The target is the pentatricopeptide repeat-containing protein At1g12620-like, from Euphorbiaceae.

Target sequence: MACANKGNLDEALTLFKAMEKSRLKVNCVSYNILINGMCRAGRLTDAKELFSRLFEKGLQPDVYTYSIIIKGLCNEGLLDEAYKVFRGMEECGCLPNGCCYNVIIQGFLRHKDIPEATLLIDEMVDKGFSADATTFELGL

Starting nanobody, numbered sequentially along the chain: QVQLQESGGGLVQAGGSLRLSCVASGRTSRMVLTVWFRQAPGKERKFVAAILAELPFYAESVKGRFTISRDNAKNTVHLQMNSLKPEDTAVYYCHSPLAGSRGDYWGKGTQVTVSS

Predicted starting complex, target first:
Amino acid sequence: MACANKGNLDEALTLFKAMEKSRLKVNCVSYNILINGMCRAGRLTDAKELFSRLFEKGLQPDVYTYSIIIKGLCNEGLLDEAYKVFRGMEECGCLPNGCCYNVIIQGFLRHKDIPEATLLIDEMVDKGFSADATTFELGL
Amino acid sequence: QVQLQESGGGLVQAGGSLRLSCVASGRTSRMVLTVWFRQAPGKERKFVAAILAELPFYAESVKGRFTISRDNAKNTVHLQMNSLKPEDTAVYYCHSPLAGSRGDYWGKGTQVTVSS
Repeated sequence: MACANKGNLDEALTLFKAMEKSRLKVNCVSYNILINGMCRAGRLTDAKELFSRLFEKGLQPDVYTYSIIIKGLCNEGLLDEAYKVFRGMEECGCLPNGCCYNVIIQGFLRHKDIPEATLLIDEMVDKGFSADATTFELGL
Repeated sequence: QVQLQESGGGLVQAGGSLRLSCVASGRTSRMVLTVWFRQAPGKERKFVAAILAELPFYAESVKGRFTISRDNAKNTVHLQMNSLKPEDTAVYYCHSPLAGSRGDYWGKGTQVTVSS
């Protein structure tokens, strides 16, 4: 499951689909790894399909799943949708963590929405989280 | 507390269409995630479709035939069901998970019956 990093994403997907059809249980972590790998490789259709299969298996998105989705929405320029997911994830049982804050802030900074990014940075710091290196660079 | 109410079920012939609605009451903002499930008699509840913000997701068995959408003005989620088949016969439930709630918000369900 963790072999997607070496450009063998098709092999990892093939193995994952075989595990889904067998008695072997797959968990949210396995889906998150593959969904993130597909997003990084620009294979958005595969990422959306994997997200649908997560629901078919009776799994619920976790904090990492939401952060991956938020990043994907930001990359598509869908900042309003990313913000709705970010604000709504707590109501669905997932508190945003430092990673979630950095992901959404970077999305707003890359798209030049400085007022909203500033409000989110203040909120992040107030909750005890810190900007990562990428967020610092974008804020310069 | 949020309460969900499904509507729009009924009896249709195979190949027909129905439009289900899930209305949330008890809050002024829409839920970010709404999921439709269905349950045939004697079967386990199965995923049908979900909408996360404006992003739709579908079970393989309904992809291309069903469309999930959100009406923000009415705090309503719709499930447009086209090209219905007898195997779509089930009670359809809408669901929205909430933090710390094991019961989560579930509707009472709406019956869809597709005759051949």

Every structure and outcome here is predicted, and nothing rests on a binding measurement.

## Mutant 1: R27Y, L33A, L98F

The binder takes R27Y and L33A in CDR1 and L98F in CDR3, and ranks far lower than the starting design, which remains the incumbent. Of the original side chains, only L33 is firmly engaged, lying against F55 on a target helix. Binder L98 just grazes target E91, C92 and G93, and R27 has no lasting contact.

The mutant cannot be placed reliably on the target, so there are no new contacts to read. Alanine would leave much of the leucine's space beside the aromatic ring empty, making L33A the natural suspect, though the other substitutions may share the blame.

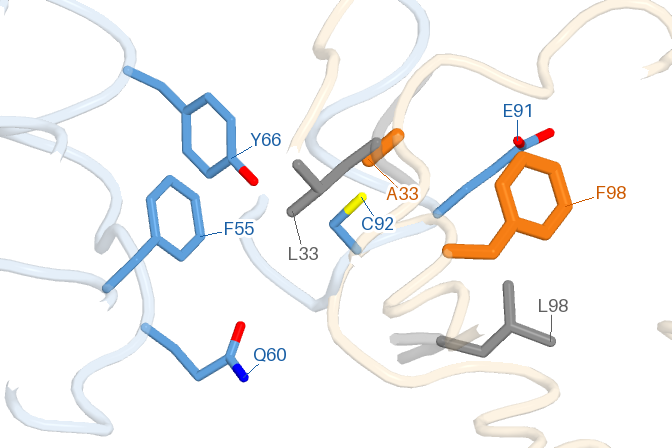
L33A and L98F laid onto the earlier pose near target F55, E91 and C92, with old side chains gray, new ones orange and target residues blue. Throughout, dashed lines are the polar contacts of just the one model drawn; the text goes by what most predictions agree on, which may be fewer bonds.

## Mutant 2: F57Y

F57Y, alone in CDR2, comes out far behind in the prediction. In the incumbent, the phenylalanine rests against target F51 and S52, while the tyrosine version finds no convincing binding mode. The only addition is a hydroxyl, so the ring tip probably sits where there is too little room, or no hydrogen-bond partner to repay burying a polar group.

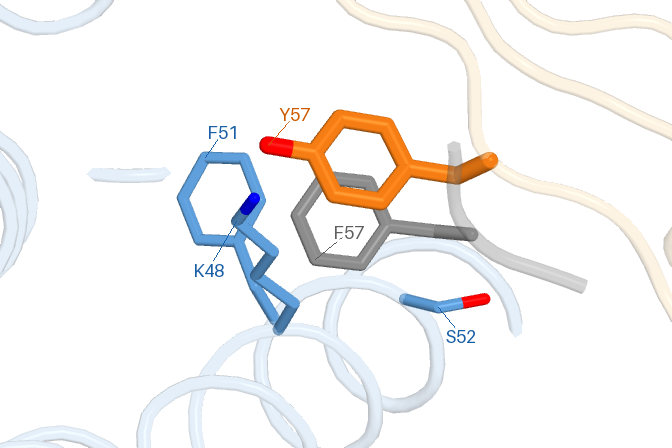
Binder F57Y beside target K48, F51 and S52.

## Mutant 3: L33N, F57W, A59Y

Combining L33N in CDR1 with F57W and A59Y in CDR2 also ranks far lower. The original residues meet neighbouring parts of one target helix: L33 touches F55, F57 touches F51 and S52, and A59 touches E56. The mutant's placement is uncertain. A polar amide against an aromatic ring could be costly, as could the larger rings along that helix, but these effects cannot be separated.

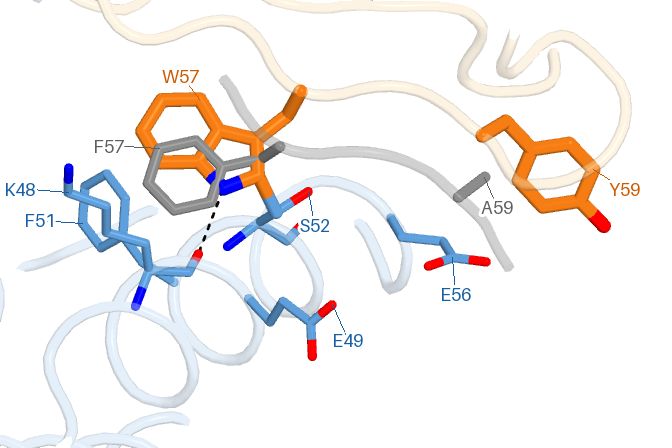
Binder F57W and A59Y near target F51, S52 and E56.

## Mutant 4: A50F

With A50F in CDR2, the design falls far behind the incumbent. The alanine's methyl group sits directly against target F55, and no dependable complex emerges once it becomes a benzyl group. Pairing aromatic rings can look attractive, but where a methyl already reaches the target, a whole ring probably holds the surfaces apart.

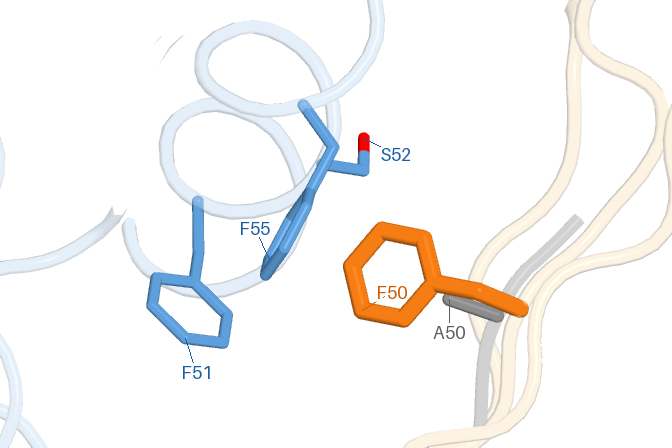
Binder A50F with target F51, S52 and F55.

## Mutant 5: V35I, L52A, L98V

This mutant carries V35I in CDR1, L52A in CDR2 and L98V in CDR3, and it ranks lower. Binder I35 makes fuller contact with target F55 than valine does. However, L52 nestles against target Y66, I69 and V85, whereas A52 only brushes F55, Y66 and C92, and V98 gives up the faint contacts of L98.

The interface also shifts elsewhere. Binder V32 gains target E91 and C92, and A53 reaches target Y66, while binder E54 and A59 let go of target E81 and E56 respectively. Losing the leucine's hydrophobic bulk at 52 plausibly outweighs the gains, although that substitution is not tested alone.

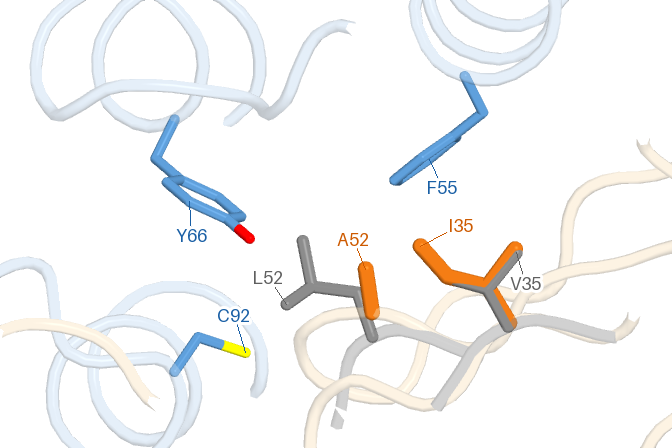
L52A and V35I near target F55, Y66 and C92, with the old binder laid onto the new pose.

## Mutant 6: L52I, A53F, F57S

L52I, A53F and F57S, all in CDR2, together rank far lower, and the prediction settles on no clear arrangement. Isoleucine changes the shape offered to target Y66, I69 and V85. Phenylalanine adds bulk where A53 lightly meets target E81, K84 and V85, and serine removes the ring that covers target F51 and S52. Any of these could disturb the loop's fit.

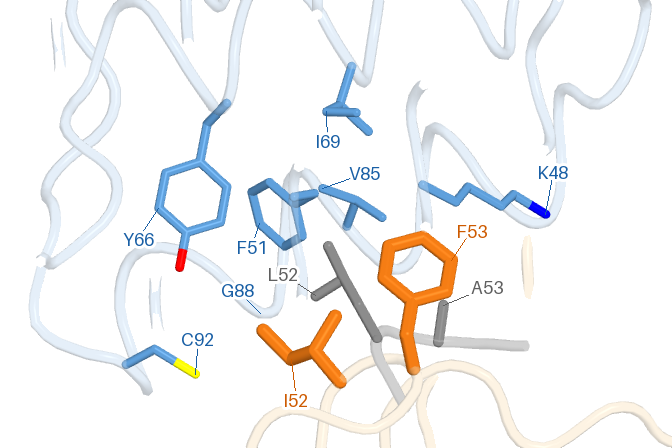
Binder L52I and A53F among target residues including Y66, I69, V85 and G88.

## Mutant 7: A50S

The small CDR2 substitution A50S comes out far behind in the prediction. Alanine's contact with target F55 gives way to a complex too uncertain to interpret. Serine adds just a hydroxyl, which would probably have to shed water to face that ring. Taken with A50F, this suggests that the site is both tight and nonpolar.

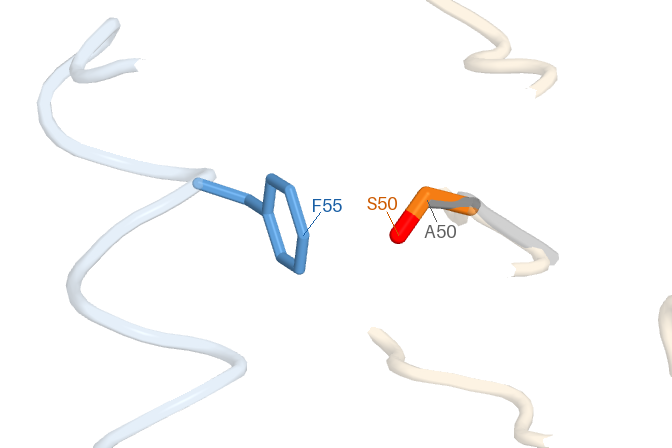
Binder A50S next to target F55.

## Mutant 8: R30K

R30K in CDR1 ranks about level with the incumbent and is not kept. The arginine lies near the similarly charged target K84, while the lysine makes a glancing contact with target E91. That sounds more favourable, but the positive charge is unchanged and the new contact may be too slight to matter.

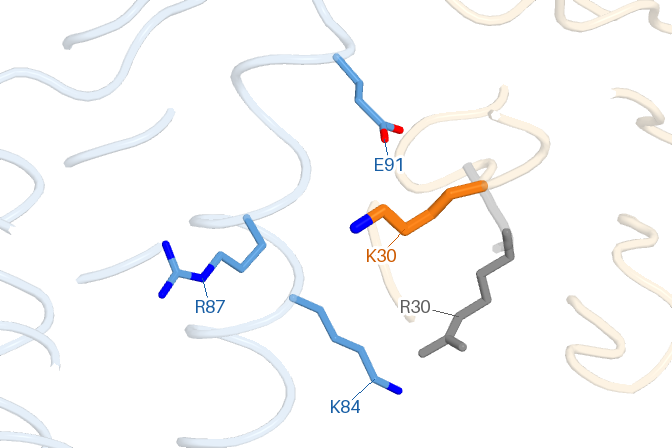
Binder R30K with target K84, R87 and E91.

## Mutant 9: A53S, F57Y, P97G

A53S and F57Y in CDR2, joined by P97G in CDR3, leave the design far behind. In the incumbent, A53 skims target E81, K84 and V85, F57 meets target F51 and S52, and P97 leans on target C92. The mutant has no trustworthy placement. F57Y alone causes a similar drop, so this tells us little about the serine or the glycine.

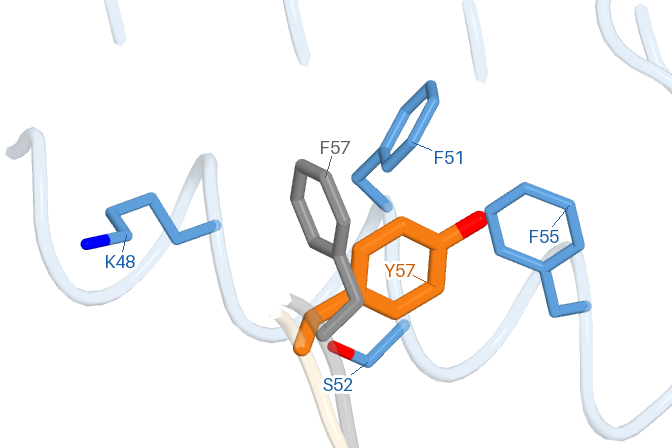
F57Y laid onto the earlier pose, beside target K48, F51, S52 and F55.

## Mutant 10: E54L

E54L in CDR2 leaves the ranking essentially unchanged, so the glutamate stays. E54 lies against target E81 and forms a backbone hydrogen bond with it, despite their like charges. Leucine keeps the contact and removes the repulsion, but the hydrogen bond goes too. The gain and loss may cancel, or both may be small.

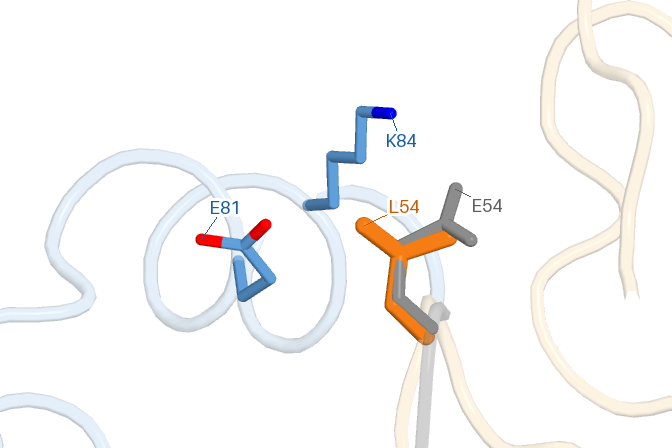
Binder E54L beside target E81 and K84.

## Mutant 11: L98E

L98E in CDR3 roughly ties with the incumbent and is set aside. Leucine only grazes target E91, C92 and G93, and glutamate is just as loosely associated with E91 and G93. Tolerance of an acid so near target E91 suggests that this side chain faces mostly solvent.

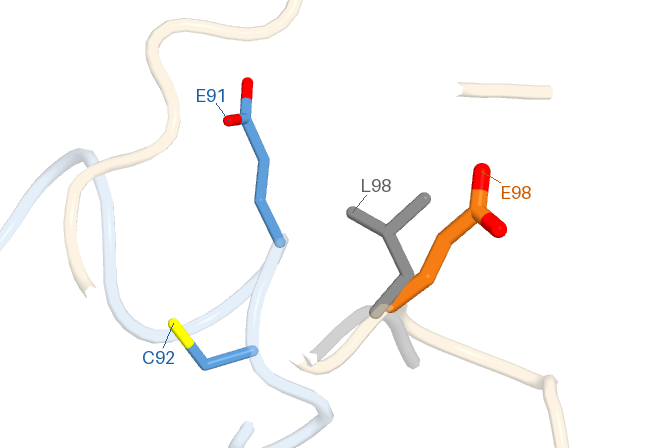
Binder L98E near target E91 and C92.

## Mutant 12: L52W

The CDR2 substitution L52W ranks far lower. Leucine fits against the hydrophobic patch of target Y66, I69 and V85, whereas the tryptophan mutant cannot be positioned with any assurance. The rigid indole is probably too large. The mutants containing L52A and L52I also fall behind, consistent with a need for leucine's size and shape, though both carry other substitutions.

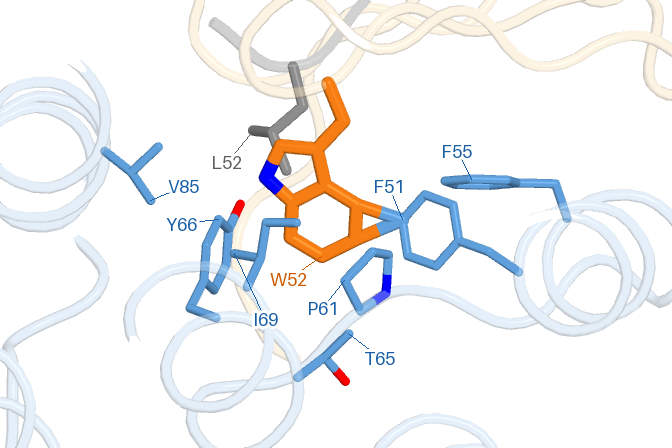
Binder L52W among target residues including F51, Y66, I69 and V85.

## Mutant 13: P97K, G100N, G103N

With P97K, G100N and G103N in CDR3, the design comes out far ahead in the prediction and becomes the incumbent, carrying all three forward. Where P97 rests on target C92, K97 reaches a target loop and hydrogen-bonds to Q60. G100 has no stable contact, but N100 forms a main-chain hydrogen bond with the backbone of target E91. Position 103 has no steady partner before or after.

Elsewhere, binder V32, F47 and A53 gain contacts with target C92, S52 and K84 respectively. Binder L52 loses target I69, and E54 loses its packing and hydrogen bond with target E81. The new polar contacts may anchor CDR3, and replacing glycines may reduce its flexibility, but no single substitution can take the credit.

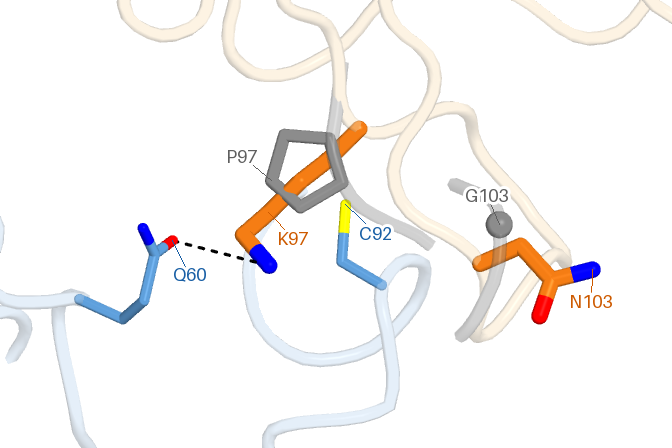
Binder P97K and G103N, with target Q60 and C92.

## Mutant 14: A53H, A59F, N100Q

Adding A53H and A59F in CDR2 and N100Q in CDR3 ranks far lower than the new incumbent. In that design, A53 touches target K84, A59 has no persistent contact, and N100 bonds to the backbone of target E91. The mutant yields no reliable complex, leaving the cause open. Histidine could crowd the target helix, phenylalanine could obstruct the approach, or glutamine could alter the loop's preferred conformation.

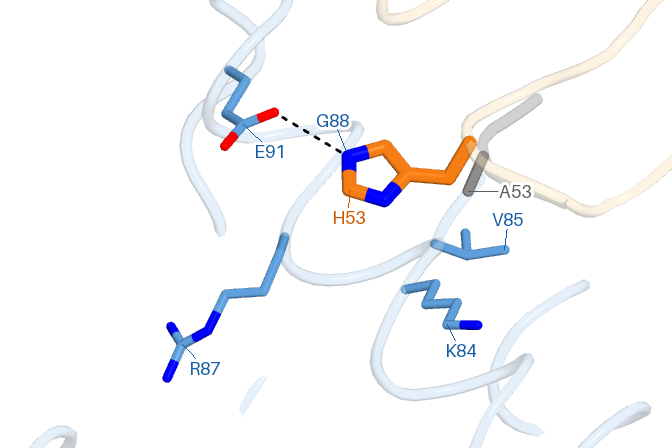
Binder A53H near target K84, V85, R87, G88 and E91.

## Mutant 15: A53V

A53V alone in CDR2 ranks higher and is kept. Alanine contacts target K84, and valine holds that contact while also reaching V85. Its extra methyl groups appear to fill a shallow space by the lysine's aliphatic stem and the target valine. The mutants with phenylalanine, histidine or serine here all include other substitutions, so they set no firm limit on what fits.

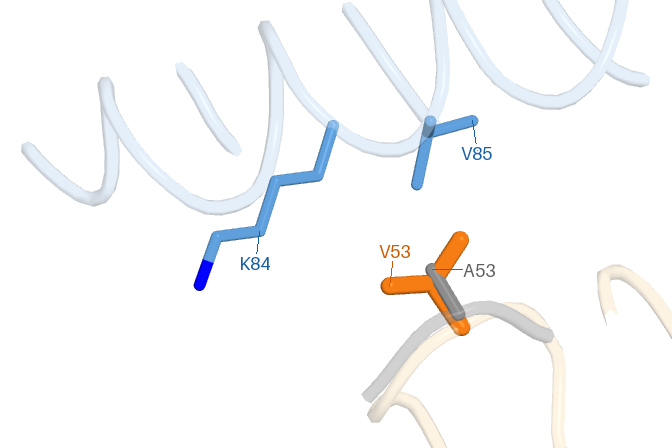
Binder A53V against target K84 and V85.

## The resulting design

Mutant 15 is the best overall. It carries A53V, P97K, G100N and G103N, ranks far higher than the start, and has a confidently predicted interface.

Final sequence: QVQLQESGGGLVQAGGSLRLSCVASGRTSRMVLTVWFRQAPGKERKFVAAILVELPFYAESVKGRFTISRDNAKNTVHLQMNSLKPEDTAVYYCHSKLANSRNDYWGKGTQVTVSS

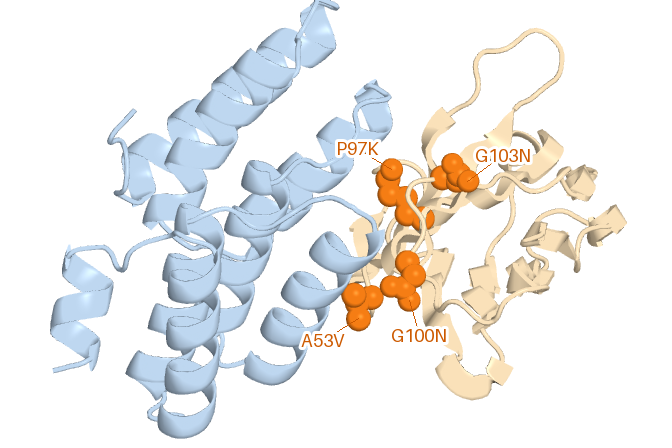
The whole final complex, with the target pale blue, the binder pale orange and side chains that differ from the start as orange spheres.

## What this target wants

The predictions favor a closely fitted nonpolar surface over the target's helices. Target F55 is surrounded by binder L33, V35, A50, F57 and the framework residue F47. Binder F57 also meets target K48, F51 and I69, L55 meets target K48 and I69, and L52 covers target F51, Y66 and V85. The preferred side chains are a tiny nonpolar one at 50, leucine at 52, a plain phenyl ring at 57 and a modest hydrophobe such as valine at 53.

Around that core, the favored design makes polar contacts. Binder R30 and E54 form salt bridges with target E91 and K84 in the final model, although each tolerates a substitution in the starting design. The CDR3 residues K97, N100 and N103 are favored as a set. N100 keeps its backbone bond to target E91, while K97 ends up against target C92, so its bond to Q60 may be dispensable.

The predictions argue most clearly against adding a hydroxyl at 50 or 57, or a large ring at 50 or 52. Trimming L33 or L52 also looks unfavorable, though that evidence comes only from combined substitutions.